Editing a minibinder against a DUF5405 family protein

Our target is a DUF5405 family protein from Rahnella.

Target sequence: MRIEIDNKWVITSDKFQFILQEKGIAKSGKNEGEEVLKNASFHSKMDSLLRSLIMKEVRDSDVTSLREMDAKIDRVCMEISKTFTHLTAEQLSAEDA

Starting minibinder: MRTLREVVREVVSDRPSDEEKLEILATYASELSNPNNKANALIHAGLAQVLIGRIRERMRITGKLSESVERMFRRLERQLAKQVLQ

The predicted pose of the binder on its target:
């Protein structure tokens, strides 16, 4: 499983857990300028992974009130849904013979 | 039959009451019982669980989290967990 959200977040899995990583660009070395995955976090449940993603987005934002934090959370949920809705449509089409 | 995007749009808006949002999510959870793509169903159920948790917390803060509502939340969480773990 590999799913990307907003060209920033990558969700993968192994047989035991879900893995959330952030896209970055290698800043030095022979891989300089290439995409790297960083800041891996591990979750047994998808809702835990998505909560972590949302909180990282809130933490990186400039929200100054609980009302602004709630609004930011809602916007992140909308962005997640938009990404998966798009992927779902492509996957359904690919299953037709 | 609503897409995940349509469900989230309704749930994050301020038009439906928290009770109505919960009904929307419950209907969506029942529709996930027959997924054509298990990886997609996993992520759809996960986001639904996040949204249900936000509604539950809001109802707790406003004093609307009765015993019967708590039982409904536990039932929905079990239903979504089955779809993810199956």
């Amino acid at each position: 499983m590999r799913i990307e959200i907003d060209n920033k977040w990558v969700i993968t899995s192994d047989k035991f857990q879900f893995i959330l990583q952030e896209k970055g660009i290698a800043k030095s070395g022979k891989n300089e300028g290439e995409e790297v995955l960083k800041n891996a976090s591990f979750h047994s449940k998808m809702d835990s992974l998505l909560r972590s993603l949302i909180m990282k987005e809130v933490r990186d934002s400039d929200v100054t009130s609980l009302r602004e934090m709630d609004a930011k959370i809602d916007r992140v949920c909308m962005e997640i849904s938009k990404t998966f809705t798009h992927l779902t449509a492509e996957q359904l089409s690919a299953e037709d013979a | 039959m609503r897409t995940l995007r349509e469900v989230v749009r309704e749930v994050v808006s301020d038009r439906p009451s928290d009770e109505e949002k919960l009904e929307i999510l419950a209907t969506y959870a029942s529709e996930l019982s027959n997924p054509n793509n298990k990886a997609n169903a996993l992520i759809h159920a996960g986001l639904a669980q996040v949204l249900i948790g936000r509604i539950r917390e809001r109802m707790r803060i406003t004093g609307k989290l009765s015993e019967s509502v708590e039982r409904m939340f536990r039932r929905l969480e079990r239903q979504l967990a089955k779809q993810v773990l199956q």

All the structures and outcomes we discuss are computed predictions, and none comes from an experiment.

We begin on the binder's third helix with Asn40Leu + Ile43Phe. Asn40 hydrogen-bonds to the target's Thr88 and Gln91, while Ile43 rests against its Ile3, Met46 and Phe84. The result is a predicted gain, and this becomes our working design. Leu40 now meets target Phe84, Phe43 reaches target Ile3, Ile5, Ile11, Ile80 and Phe84, and binder Asn36 picks up target Ala94. This greasy patch probably suits the added hydrophobic bulk, though we cannot credit either edit alone.

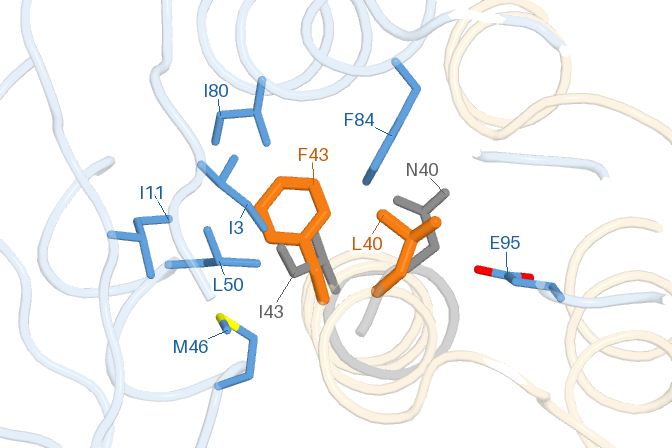
Asn40Leu + Ile43Phe, with old side chains in gray, new ones in orange, and target residues, including Ile3, Ile80 and Phe84, in blue. Only one of the repeated predictions is pictured each time, with dashes for its possible hydrogen bonds; the text follows the consensus of the predictions, so the two can differ.

Next comes Asn37Lys + Arg54Lys. Asn37, in a loop, has no lasting partner; Arg54, on the third helix, touches target Ile73 and forms a salt bridge with Asp74. Computed binding goes down sharply, so we keep neither edit. Yet Lys37 pairs with target Asp96, and Lys54 with target Asp70 and Asp74. These contacts look favorable and do not explain the loss.

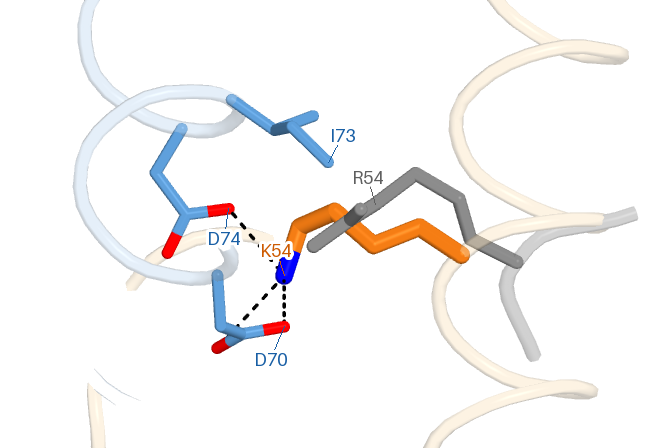
Arg54Lys beside target Asp70, Ile73 and Asp74.

Over on the first helix, we try Leu4Ile + Arg9His, where the old residues lie against target Ser81 and Met78, respectively. The step is predicted to be neutral, and the working design stays as it is. Both replacements keep the same partners, which suggests some latitude in how those contacts are made.

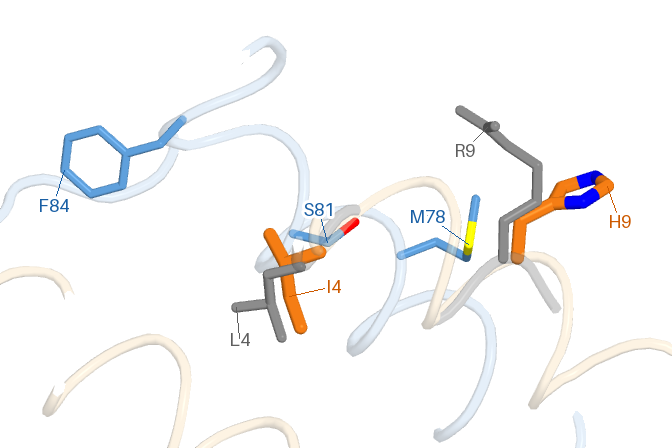
Leu4Ile + Arg9His with target Met78, Ser81 and Phe84.

Now consider His44Tyr + Gly46Tyr, on the third helix. His44 leans on target Phe84, and Gly46 only grazes target Met46, Asp47 and Leu50. We get a large predicted loss, and the binder can no longer be placed reliably. Crowding is a plausible cause, since a glycine so near the target may leave too little space for a tyrosine ring.

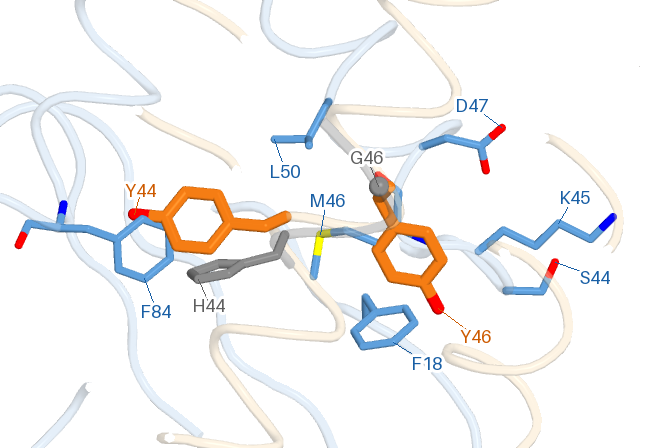
His44Tyr + Gly46Tyr overlaid on the earlier pose, with target Met46, Asp47, Leu50 and Phe84.

Arg5Asn + Val8Phe takes us back to the first helix. Arg5 touches target Ser81, Thr85 and the similarly charged Lys82, while Val8 sits against target Cys77, Met78 and Ser81. Predicted binding is weaker, and we leave both behind. The binder shifts: Asn5 retains only Thr85, Phe8 just brushes Ser81, and binder Leu4 and Val12 lose contacts too. The ring may be too big for valine's place between the helices.

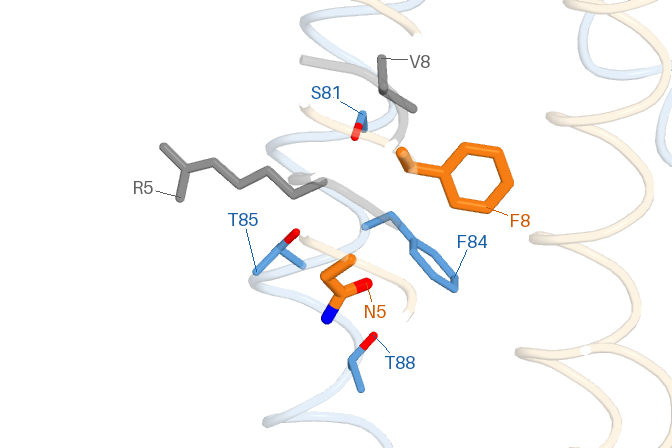
Arg5Asn + Val8Phe near target Ser81, Phe84 and Thr85, with the old binder overlaid on the new pose.

What about Gly46Ala + Glu67Arg? Gly46, as we saw, skims the target, and Glu67, on the fourth helix, makes no sustained contact. Computed binding goes up by a wide margin, and both edits enter the working design. Ala46 nestles against target Met46 and Asp47. The binder resettles, its Leu42 meeting target Met46 and its Thr3 and Arg5 gaining contacts with target Thr85, while its Asn36 lets go. Since Arg67 finds no partner, the likeliest explanation is that alanine's methyl group fills a small gap and steadies the helix, although this step does not separate the edits.

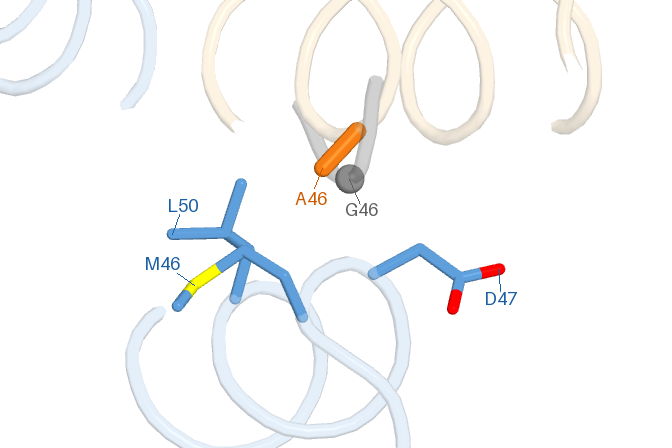
Gly46Ala with target Met46, Asp47 and Leu50.

We turn to Leu22Ile + Ala39Leu. Leu22, on the second helix, does not engage the target, and Ala39, on the third, only just reaches target Leu92. Predicted binding is essentially unchanged, so neither is adopted. Ile22 stays out of contact and Leu39 sits more fully on Leu92, but binder Gln49 loses a backbone hydrogen bond to target Arg51. These small changes may cancel.

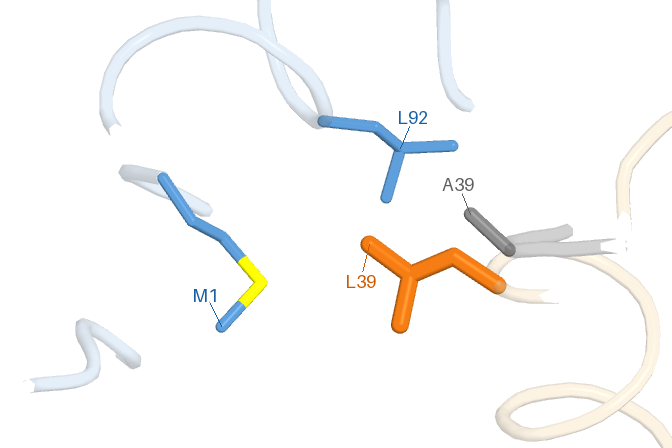
Ala39Leu near target Met1 and Leu92.

In Leu4Gln + His44Asn, both positions face the same stretch of target helix. Leu4 contacts its Ser81, Phe84 and Thr85, and His44 both touches Phe84 and hydrogen-bonds to its backbone. The pair is predicted to be strongly deleterious. Gln4 keeps only Phe84, Asn44 hardly reaches that residue, and binder Thr3, Arg5 and Leu40 also lose contacts. A polar glutamine and a short asparagine probably cover this surface poorly.

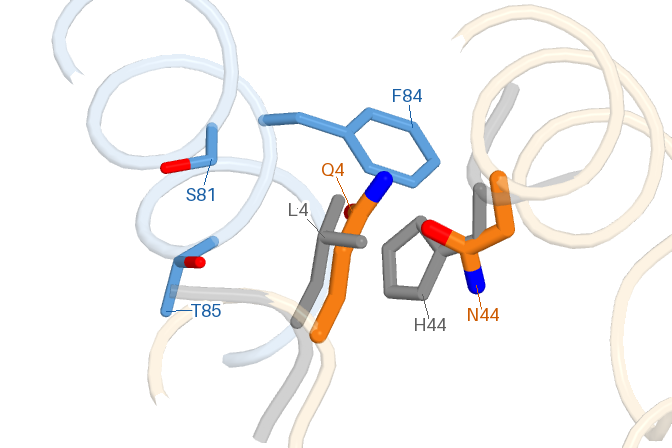
Leu4Gln + His44Asn with target Ser81, Phe84 and Thr85.

Our next step is Gln49Leu + Phe73Leu. Gln49, on the third helix, makes that backbone hydrogen bond to target Arg51; Phe73, on the fourth, has no regular target partner. This is predicted to be beneficial, and we carry both forward. Leu49 keeps the hydrogen bond, which needs no particular side chain, and adds packing against target Asp47. Leu73 remains off the interface, so that packing is the more likely source of the gain, though an effect within the binder is possible.

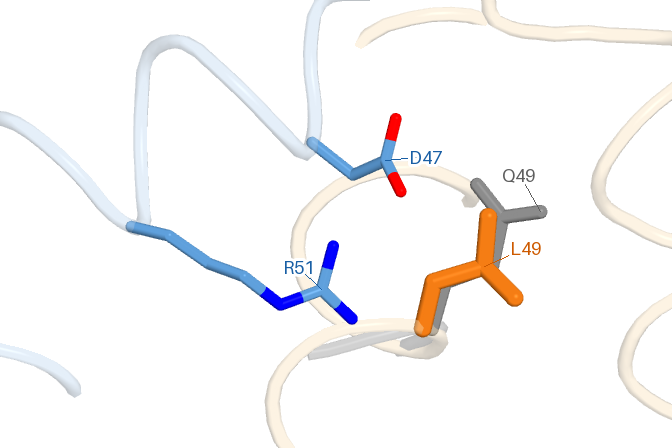
Gln49Leu beside target Asp47 and Arg51.

Leu4Phe + Val8Tyr puts aromatic rings on the first helix, where Leu4 touches target Ser81 and Phe84, and Val8 target Cys77, Met78 and Ser81. The predicted loss is large. Tyr8 does hydrogen-bond to target Asp74, but Phe4 gives up Phe84, and binder Thr3 and Arg5 part from target Thr85 and Lys82, respectively. The rings may prop this end of the helix away from the target.

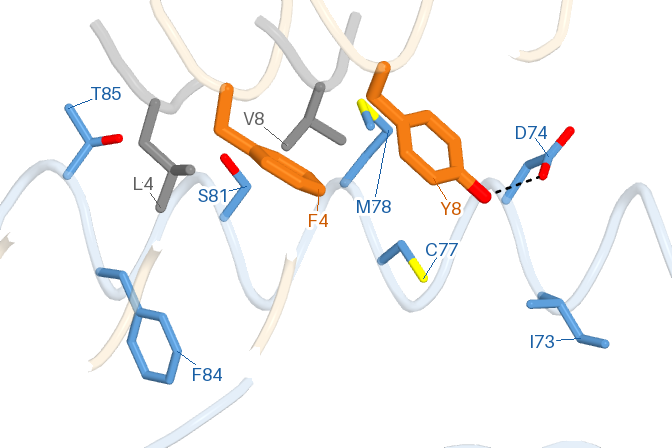
Leu4Phe + Val8Tyr with target Asp74, Cys77, Met78, Ser81 and Phe84.

Now take Val8His + Arg54Asn. Val8 has the same partners as before, and Arg54 lies on target Ile73 while forming salt bridges with Asp70 and Asp74. Predicted binding is much weaker, with no dependable arrangement of the complex. Histidine may fit badly in valine's niche, and asparagine lacks both arginine's reach and its charge; either could be responsible.

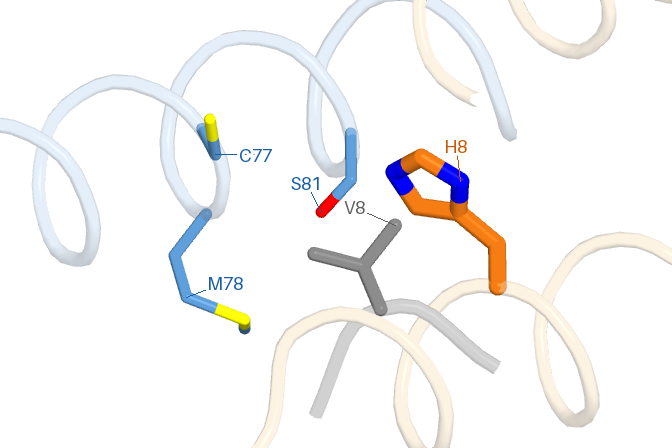
Val8His overlaid on the earlier pose, with target Cys77, Met78 and Ser81.

With Arg54Tyr + Gln86Asn, we change that same salt-bridging arginine and the binder's terminal residue, which has no stable target contact. Computed binding goes down steeply. Tyr54 touches target Ile73 and hydrogen-bonds to Asp70, but the salt bridges vanish, and binder Thr3 and Leu4 lose their packing. Asn86 remains free. A neutral ring seems a poor substitute for arginine beside these acidic residues.

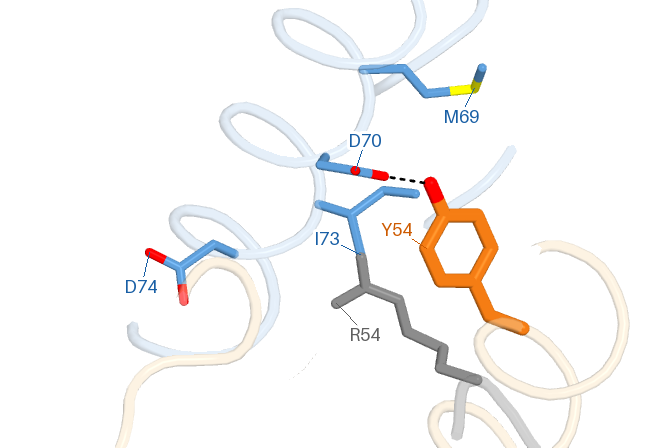
Arg54Tyr with target Met69, Asp70, Ile73 and Asp74.

Arg5Leu + Gln86Asn repeats the edit at the free terminus and replaces an arginine that touches target Lys82 and Thr85. This combination is predicted to be neutral, and we retain the working design. Leu5 keeps those partners, including the backbone hydrogen bond to Thr85, and adds target Met78; Asn86 reaches target Asp14 and Phe18. Binder position 5 apparently needs no positive charge. And because Gln86Asn is tolerated here, Arg54Tyr probably caused the previous loss.

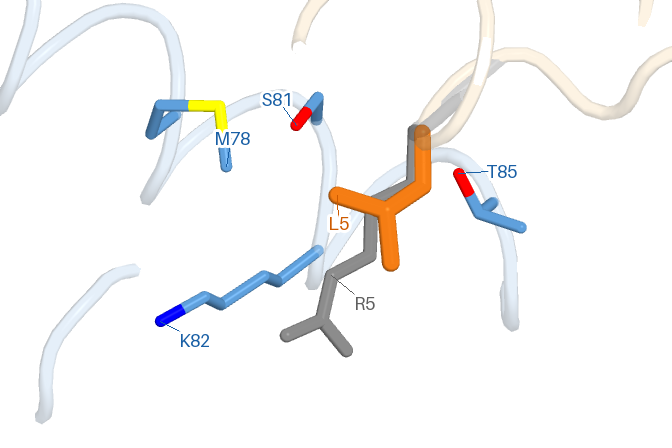
Arg5Leu with target Met78, Ser81, Lys82 and Thr85.

Then we have Arg5Lys + Arg54Tyr, changing the arginine beside target Lys82 and the one paired with target Asp70 and Asp74. A large predicted loss follows, and the binder's position becomes uncertain. Given that position 5 accepts even leucine, suspicion again falls on the tyrosine.

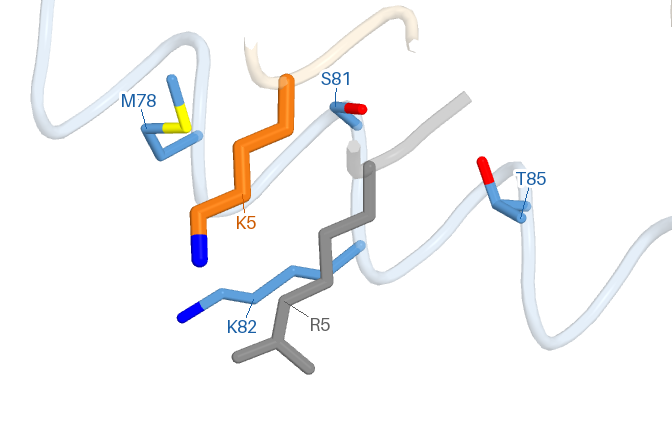
Arg5Lys with target Met78, Ser81, Lys82 and Thr85.

Leu47Ala + Leu49Ala lies in the middle of the third helix. Leu47 contacts target Leu50, Ile80 and Ser81, and Leu49 contacts target Asp47 and Arg51. The step is predicted to be highly deleterious, leaving no trustworthy pose to inspect. Alanine is presumably too short to replace the leucines' packing, though we cannot say which matters more.

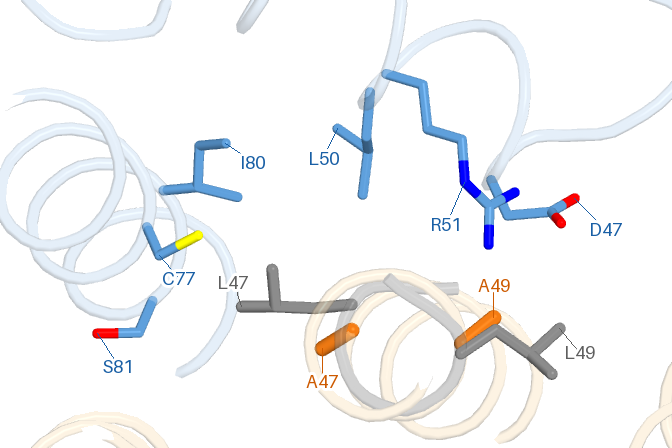
Leu47Ala + Leu49Ala overlaid on the earlier pose, with target Asp47, Leu50, Arg51, Ile80 and Ser81.

In Val12His + Gln86Thr, the first-helix valine rests on target Asp74 and Met78, while the glutamine has no fixed partner. Predicted binding is far weaker, and no clear binding mode emerges. Since the terminus has tolerated another edit, the likelier cause is the larger, more polar histidine in a close-fitting spot.

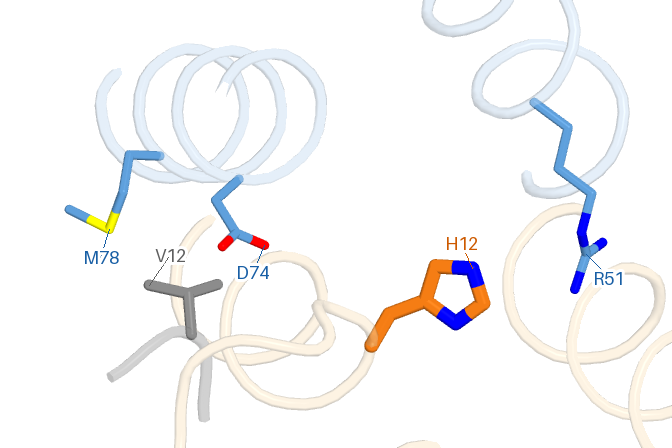
Val12His overlaid on the earlier pose, with target Arg51, Asp74 and Met78.

Consider Phe43Asp + Leu51Phe, both on the third helix. Phe43 sits among target Met1, Ile3, Met46, Phe84, Leu87 and Leu92, and Leu51 touches target Cys77. Computed binding goes down heavily, and the binder finds no convincing placement. Burying a negative charge in that hydrophobic cluster should be costly, and the ring at binder position 51 may add crowding.

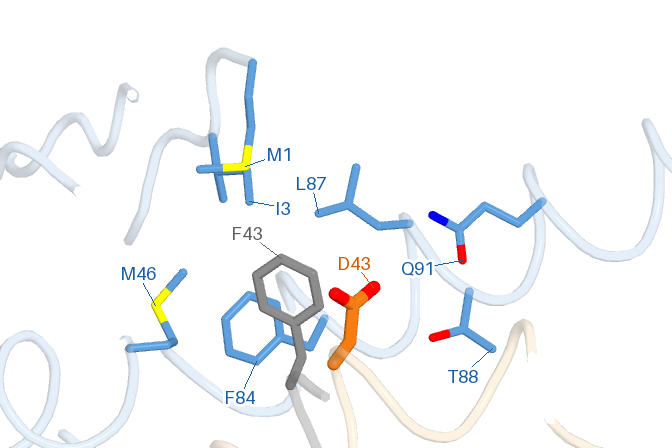
Phe43Asp with target Met1, Ile3, Met46, Phe84 and Leu87.

The best design overall is therefore the working design carrying Asn40Leu + Ile43Phe + Gly46Ala + Gln49Leu + Glu67Arg + Phe73Leu. It shows a large predicted gain over the start, and its interface is modelled with confidence.

Final sequence: MRTLREVVREVVSDRPSDEEKLEILATYASELSNPNNKALALFHAALALVLIGRIRERMRITGKLSRSVERMLRRLERQLAKQVLQ

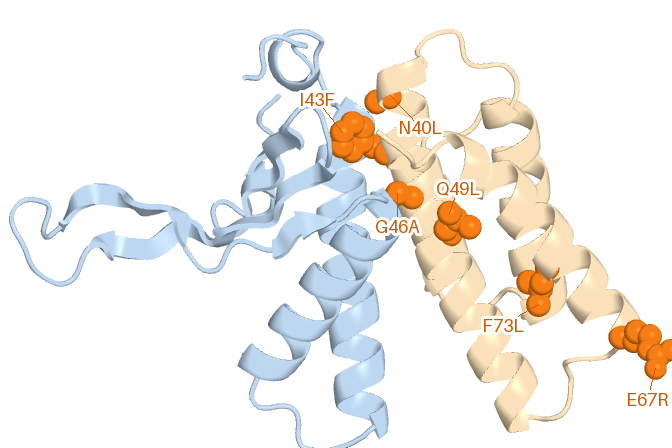
The whole final complex, with the target pale blue, the binder pale orange, and side chains that differ from the start as orange spheres.

So what does this target want? The predictions favor a mostly hydrophobic face built from the binder's first and third helices. On the third, they favor phenylalanine at 43 in the cluster around target Phe84, leucines at 40, 47 and 49, and a small alanine at 46 against target Met46 and Asp47. Binder His44 and Arg54 supply polar contacts, to the backbone of target Phe84 and to target Asp70 and Asp74, respectively. Every step replacing either gives a large predicted loss, even the one with lysine at 54.

On the first helix, the predictions favor compact aliphatic side chains: leucine or isoleucine at 4, and valines at 8 and 12 beside target Met78. Positions 5 and 9 look more forgiving. Because the edits come in pairs, these single-position preferences remain inferences. With that caution, the predictions argue against rings at binder positions 4, 8, 12 and 46, a polar residue at 4, a negative charge at 43, and trimming the leucines at 47 and 49 together.